A threonine at the end of a helix in Pseudomonas ribosomal protein L7/L12 was the landmark of this site, ringed by aromatic and aliphatic side chains from a nanobody. From there the nanobody's footprint extended over a second helix and a neighbouring strand.

Target sequence: MHSDNPNYASENNLYAVWLDSVGPDLIAVIAAVRELTGLPFGDAKALVESAPVAIATEISKDTADWAKARLEQARAQASVRPS

Starting nanobody: AVQLQASGGGFVQPGGSLRLSCAASGFFFSLFSMGWFRQAPGKEREFVSAIGPNGGTTYYADSVKGRFTISRDNSKNTVYLQMNSLRAEDTATYYCAALLFGTPFTVARMNYWGQGTQVTVSS

Modelled complex:
């Protein structure tokens, strides 16, 4: 995992998780985004309806994979991209 | 519900050290940048330090560079601020904050705020 040495950050080690499309169940995707972000319903809905949209950037691969899996559990299309 | 619980403040002599902690819940901590801000009586809240979601990128206000070190432990949902070589002008309430998207780290952009912990540097 990453060390406690913050001065050696690299963009090549950072990822983003994207909501590429909502899929068939808007309410389930909103719930997933709320679980991940803590956002209130209206803000989560606005974010989801902005797809394709990055949900988070500058995150580790493991974090991006977890978030992608959660979005896919809601039947959305999601991807992990380099940041 | 989102909670950011800051702790570790106290009274300390000039030149002393304190370590602040901020425990987070209610969101997936590893998605967020975390930051520390401070506010002295009669002054505006000001940026102190921030750390990116994976801990690899850090930011410091000029007034604290070389004296303060921010870190995070994503397995404990906690961000820390190690404060060394403390000075009277560091006296303030210190607030942790969370930001979902990148930079800049301004008061207006923060998604969530903690309650704060008091740091008093006095002889």
């Amino acid at each position: 995992m990453h060390s406690d040495n913050p001065n050696y950050a690299s963009e090549n080690n950072l990822y983003a998780v994207w909501l590429d499309s909502v899929g068939p169940d808007l309410i389930a995707v909103i719930a997933a985004v709320r679980e991940l972000t803590g956002l209130p319903f209206g803000d989560a809905k606005a974010l989801v309806e902005s797809a394709p949209v990055a949900i988070a950037t500058e995150i580790s691969k493991d974090t991006a994979d977890w978030a992608k899996a959660r979005l896919e559990q809601a039947r959305a299309q999601a991807s992990v991209r380099p940041s | 519900a989102v909670q950011l619980q800051a702790s570790g403040g106290g009274f300390v002599q000039p030149g002393g050290s304190l370590r602040l902690s901020c425990a987070a819940s209610g969101f997936f901590f590893s998605l967020f940048s975390m930051g520390w801000f401070r506010q002295a009586p009669g002054k505006e809240r000001e940026f102190v330090s921030a750390i990116g979601p994976n801990g690899g990128t850090t930011y410091y206000a000029d007034s604290v560079k070389g004296r303060f070190t921010i870190s995070r432990d994503n397995s404990k949902n906690t961000v820390y601020l190690q404060m060394n070589s403390l000075r009277a002008e560091d006296t303030a309430t210190y607030y942790c904050a969370a930001l979902l998207f990148g930079t800049p780290f301004t008061v207006a952009r923060m998604n969530y705020w903690g309650q704060g912990t008091q740091v008093t540097v006095s002889s």

All structures were computed, as was each judgement that a change raised or lowered binding; nothing was measured. Numbering runs sequentially along each chain and follows no antibody scheme.

In the starting model, the binder's Phe27, Phe32 and Leu100 surrounded that threonine, Thr37, while its Tyr112 hydrogen-bonded to the target backbone from Thr37 to Leu39. CDR1 covered the helices, and CDR2 and CDR3 reached the strand running from target Ala54 to Ile59.

The first step, p.Leu31Gln, replaced a CDR1 leucine nestled among target Leu36, Ala56 and Ile59. Under this change, predicted binding was far worse. The variant could not be placed on the target with confidence, plausibly because an amide loses water on entering such a nonpolar patch and gains little in return.

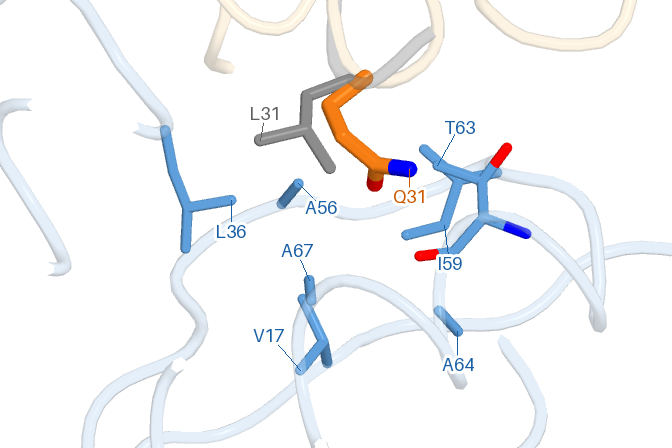
The p.Leu31Gln variant is laid onto the earlier pose near target Leu36, Ala56 and Ile59, with the old side chain gray, the new one orange and target residues blue. Here and below, any dashes link polar atoms that lie close in one sampled model; the text follows the consensus of the predictions, so the two can differ.

Next, p.Pro53Tyr altered a CDR2 proline that rested against target Glu58 and Ile59. Computed binding went down sharply, and no reliable arrangement of the complex emerged. Proline is compact and restrains its loop, so tyrosine may have crowded the strand, loosened CDR2, or both.

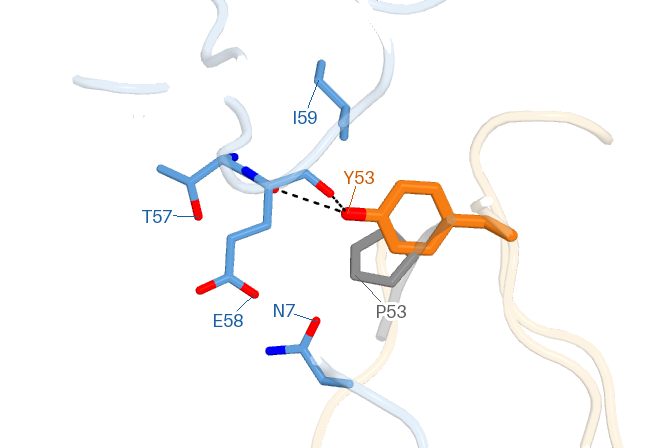
The p.Pro53Tyr change is shown beside target Thr57, Glu58 and Ile59.

The same proline was changed again in p.Pro53Leu, together with p.Leu100Phe at a CDR3 leucine touching target Thr37. This variant showed much poorer predicted binding than the starting design. It had no dependable pose. Both replacements added bulk at existing contacts, and either could have spoiled the fit.

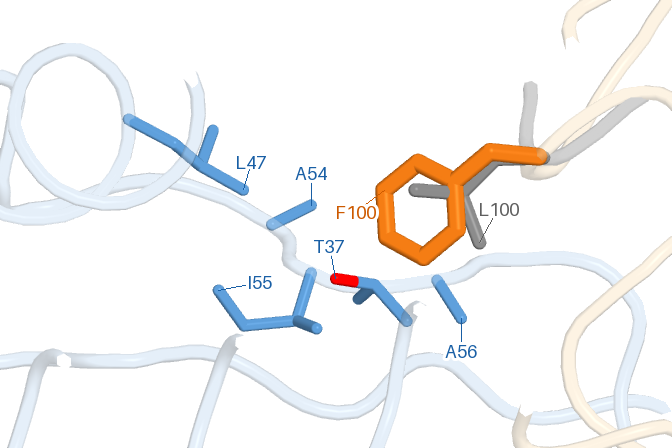
The p.Leu100Phe change is laid onto the earlier pose near target Thr37, Leu47 and Ile55.

In CDR3, p.Phe101Asn exchanged a ring that lay against target Ile55 for a small amide. Bearing this substitution, the binder was predicted to bind far more strongly, and it became the best design so far. Asn101 hydrogen-bonded to the backbone of target Ala54, Ile55 and Thr57. The strand seemed to favor a slimmer side chain that could approach closely, in this case reaching polar groups that a phenyl ring could not satisfy.

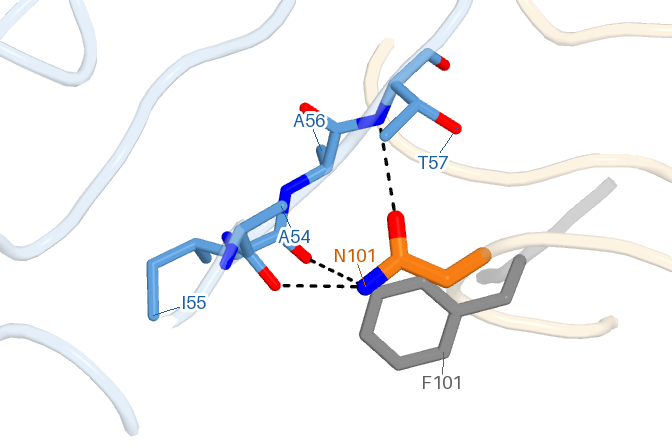
The p.Phe101Asn change is shown along target Ala54, Ile55, Ala56 and Thr57.

On that background, p.Leu100Val shortened the leucine beside target Thr37, and p.Asn101Trp replaced the asparagine bonded to the strand. The pair was predicted to be strongly affinity-reducing, and the model settled on no convincing complex. Returning a large ring to position 101 was a likely cause, although the valine may also have contributed.

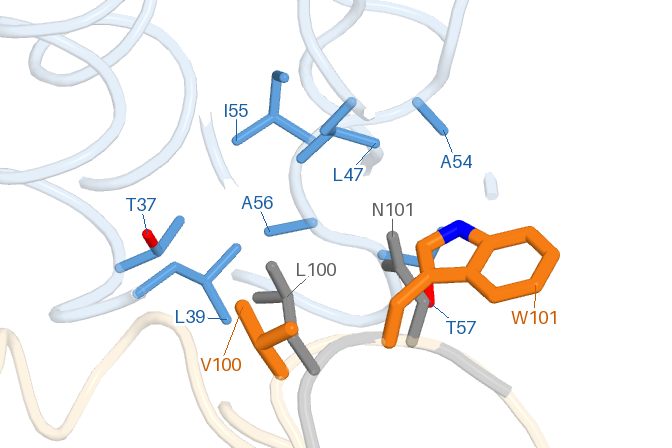
The p.Asn101Trp and p.Leu100Val changes are shown with target Thr37, Leu39 and Ala54 to Thr57.

The change p.Thr103Arg involved a CDR3 threonine that had no lasting contact with the target. With it, modelled binding was better, and the arginine was carried forward alongside Asn101. Arg103 formed a salt bridge with target Glu58. Its length and positive charge probably let it engage a carboxylate that threonine could not reach.

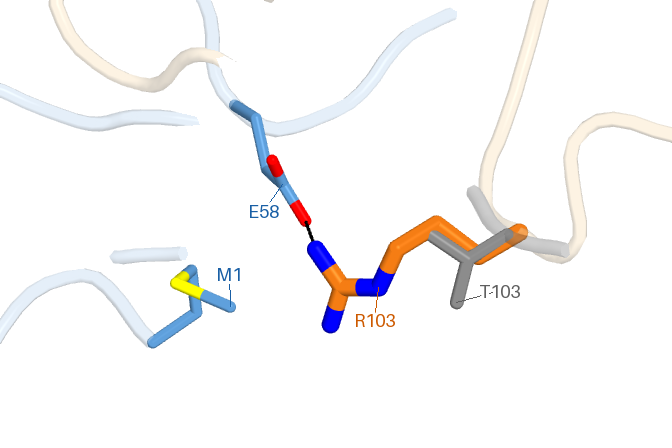
The p.Thr103Arg change is shown with target Met1 and Glu58, with the old binder laid onto the new pose.

With p.Leu31Asn, the series returned to the CDR1 leucine, which now touched target Thr63 as well as Leu36, Ala56 and Ile59. Predicted binding fell steeply, and the binder's placement became uncertain. As with glutamine, a polar amide appeared to be a poor substitute for hydrocarbon between the helices and the strand.

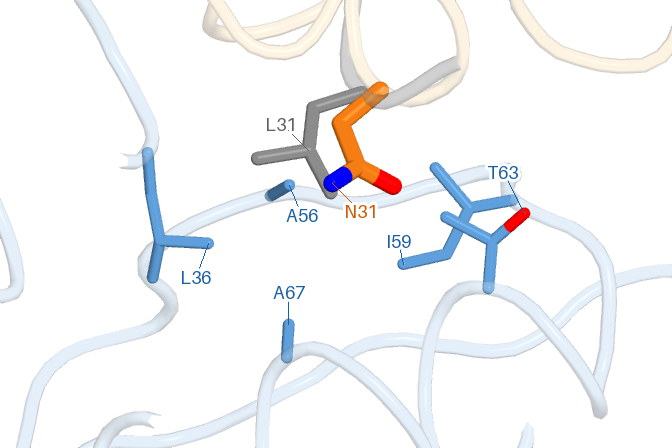
The p.Leu31Asn variant is laid onto the earlier pose among target Leu36, Ala56, Ile59 and Thr63.

Then p.Phe27Gly removed a CDR1 ring that leaned on target Thr37. The variant showed far poorer computed binding. Gly27 made no persistent contact, binder Val2 left target Gly38, and binder Phe28 lost its backbone hydrogen bond to target Leu36, though it picked up a contact with Glu35. The ring may therefore have helped position its neighbours as well as covering the threonine.

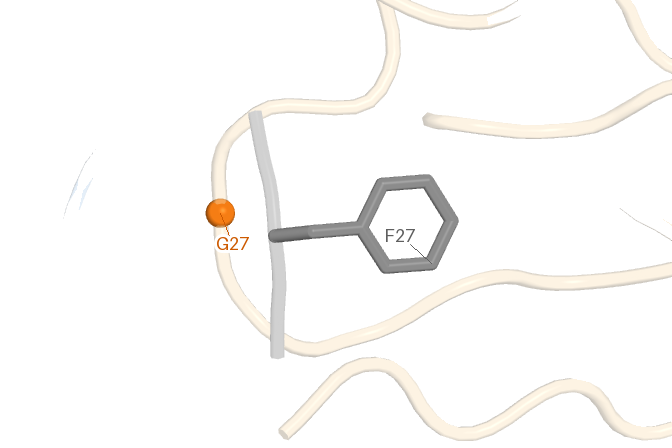
The p.Phe27Gly change is shown with the old binder laid onto the new pose and no target residue near enough to draw.

The following step combined p.Leu31Trp, at the leucine seated among target Leu36, Ala56, Ile59 and Thr63, with p.Gly55Tyr, at a CDR2 glycine lacking any regular target contact. Carrying both, the binder was expected to bind much less strongly. No trustworthy pose was obtained. Tryptophan may have been too large for the leucine's niche, but the loss of a flexible glycine could also have been responsible.

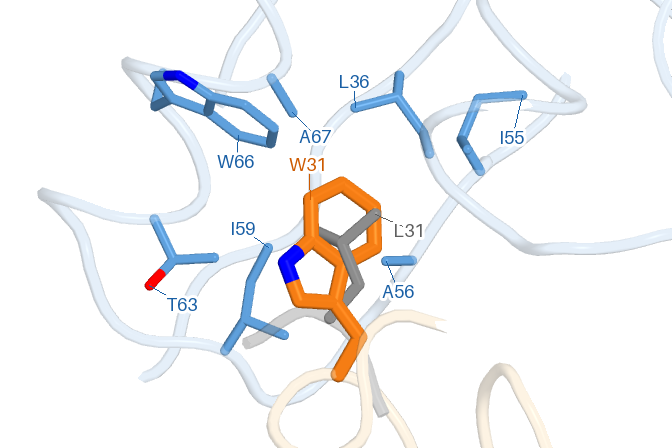
The p.Leu31Trp change is shown among target Leu36, Ala56, Ile59, Thr63 and Trp66.

The change p.Phe27Ser put a small hydroxyl side chain in place of the ring on target Thr37. In the prediction it was strongly affinity-reducing. Ser27 only grazed target Trp66, and the backbone bond between binder Phe28 and target Leu36 disappeared again. Binder Ser30 lost target Thr63, while binder Leu31 traded target Ile59 for Trp66, suggesting that CDR1 had slipped without the ring.

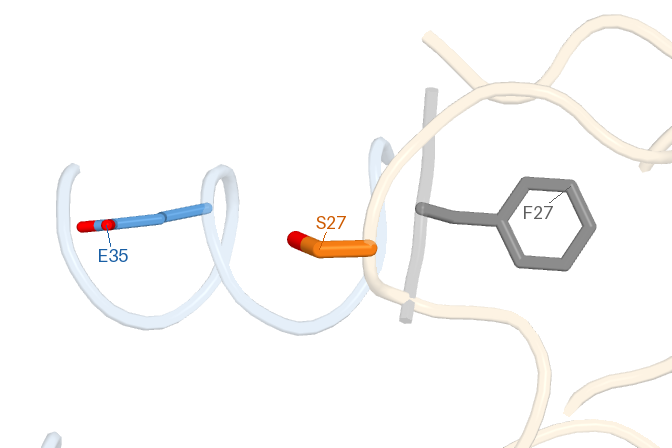
The p.Phe27Ser change is shown near target Glu35, with the old binder laid onto the new pose.

Next, p.Ser30Tyr enlarged a CDR1 serine lying against target Thr63, while p.Tyr59Phe took the hydroxyl from a CDR2 tyrosine that brushed target Glu58. Under these changes, predicted binding was far worse. Tyr30 still met target Thr63, and Phe59 had no consistent partner. These modest differences in contacts did not explain so large a loss, and neither change was tested alone.

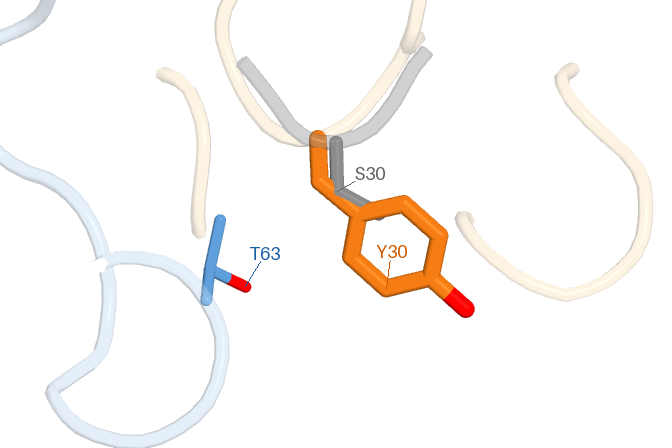
The p.Ser30Tyr change is shown against target Thr63.

The change p.Phe28Asn replaced a CDR1 residue that packed against target Leu36, Thr63 and Trp66 and shared a backbone hydrogen bond with Leu36. Modelled binding dropped a long way. Asn28 bonded to the backbone of target Leu36 and Thr37, and new contacts appeared elsewhere, including a hydrogen bond from binder Tyr59 to target Glu58. However, binder Val2, Phe27 and Ser30 all lost their packing. The new polar contacts apparently could not make up for a ring spanning both helices.

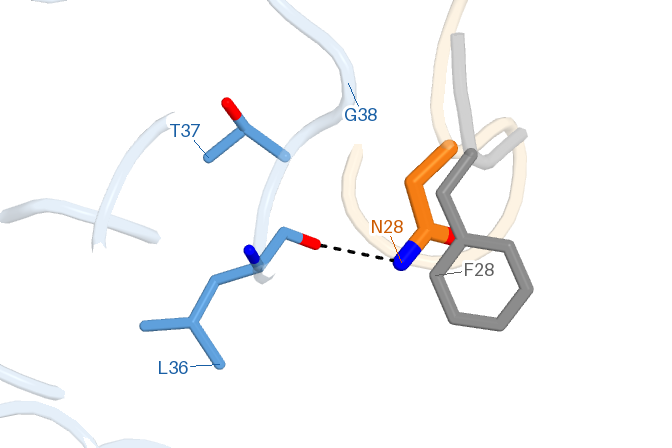
The p.Phe28Asn change is shown by target Leu36, Thr37 and Gly38, with the old binder laid onto the new pose.

Another paired step made p.Ser30Gly, at the serine beside target Thr63, and p.Gly56Ser, at a CDR2 position with no stable target contact. The variant showed better predicted binding, and both changes joined the best design so far. Gly30 lightly touched target Ile59 and Thr63, and Ser56 just reached target Leu14. Such faint contacts explained little. Glycine may have let CDR1 settle more comfortably, but the credit could not be assigned to either change.

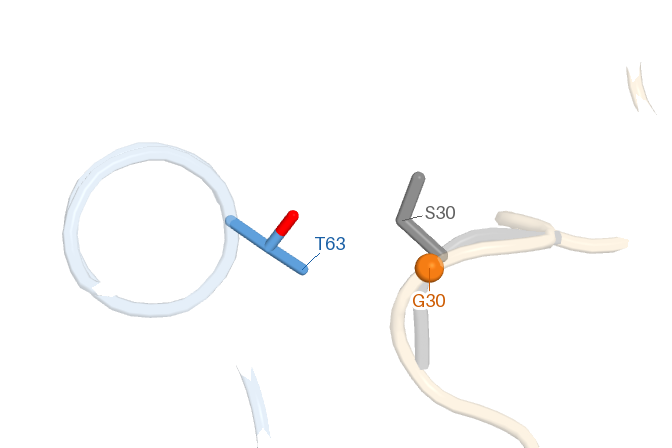
The p.Ser30Gly change is shown beside target Thr63.

With p.Phe27Val, the ring on target Thr37 gave way to a smaller, branched hydrocarbon. Bearing valine, the binder was predicted to bind far less strongly. Val27 still touched the threonine, so a missing contact was not the explanation. Taken with glycine and serine, the result suggested that this position needed the breadth of the ring and that being nonpolar was not enough.

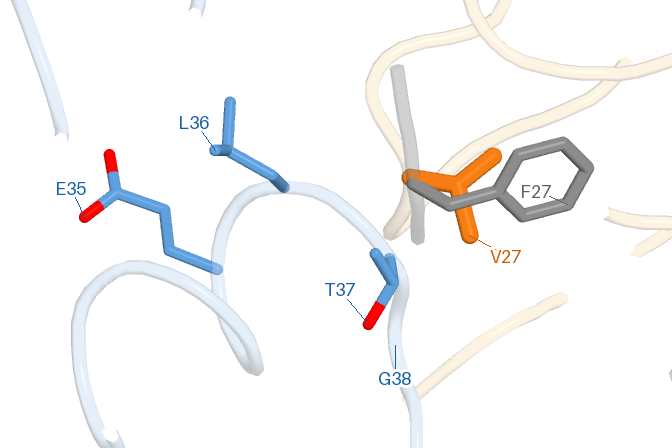
The p.Phe27Val change is shown with target Glu35, Leu36, Thr37 and Gly38.

In CDR3, p.Gly102Tyr added a large side chain to a glycine that skimmed target Thr57. The change was computed to be strongly affinity-reducing. Tyr102 found no steady partner, and neighbouring Asn101 lost its hydrogen bond to target Thr57. Glycine probably permitted a loop shape that kept position 101 close to the strand.

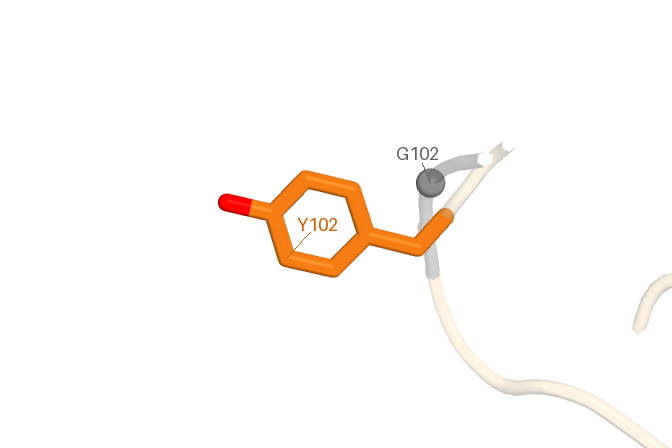
The p.Gly102Tyr change is shown with no target residue close enough to draw.

Then p.Asn101Met replaced the asparagine, which at this stage bonded to target Thr57 and the backbone of Ala54 and lay against Ala56. It came with p.Pro104Thr, at a CDR3 proline making no sustained target contact. Under the pair, predicted binding was better, and both were kept. Met101 stretched along target Ala54, Ile55, Ala56 and Thr57, while Thr104 still had no regular partner. A flexible, unbranched side chain may have replaced hydrogen bonding with broad packing where rigid rings fitted poorly, though removing the proline could also have helped the loop.

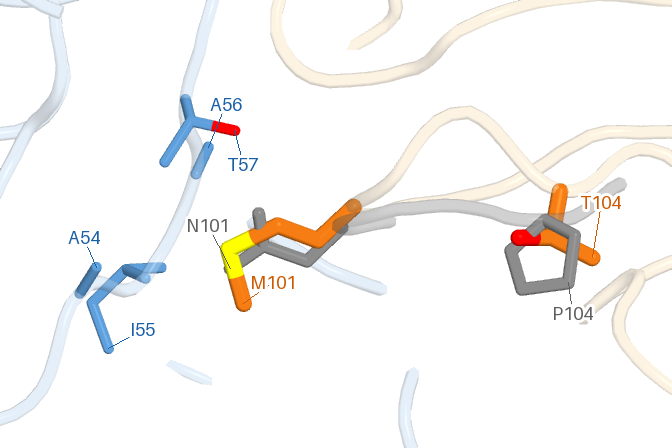
The p.Asn101Met and p.Pro104Thr changes are shown with target Ala54, Ile55, Ala56 and Thr57.

That variant was the best overall, with a confidently modelled interface and far better predicted binding than the start. It differed from the starting nanobody by p.Ser30Gly, p.Gly56Ser, p.Phe101Met, p.Thr103Arg and p.Pro104Thr.

Its sequence: AVQLQASGGGFVQPGGSLRLSCAASGFFFGLFSMGWFRQAPGKEREFVSAIGPNGSTTYYADSVKGRFTISRDNSKNTVYLQMNSLRAEDTATYYCAALLMGRTFTVARMNYWGQGTQVTVSS

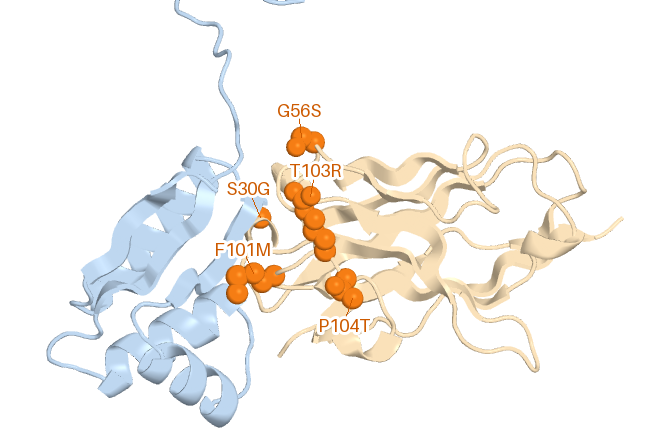
The whole final complex is shown with the target pale blue, the binder pale orange and the side chains that differ from the start as orange spheres.

Against this target, the predictions favored a hydrophobic CDR1 of closely matched shape: Phe27 on target Thr37, Phe28 across target Leu36, Thr63 and Trp66, and Leu31 between the helices and the strand. Binder Phe32, Leu100 and Tyr112 completed the grip around the threonine, although none was varied alone. Along the target strand, the preferred arrangement was a compact proline at binder position 53, a slender methionine or hydrogen-bonding asparagine at 101, glycine at 102, and arginine at 103 to pair with target Glu58. Binder Gly30 and Ser56 were favored only as a pair, as were Met101 and Thr104. The predictions argued against shrinking the binder's rings at 27 and 28, placing polar amides at 31, and putting bulky aromatics at 53, 101 or 102.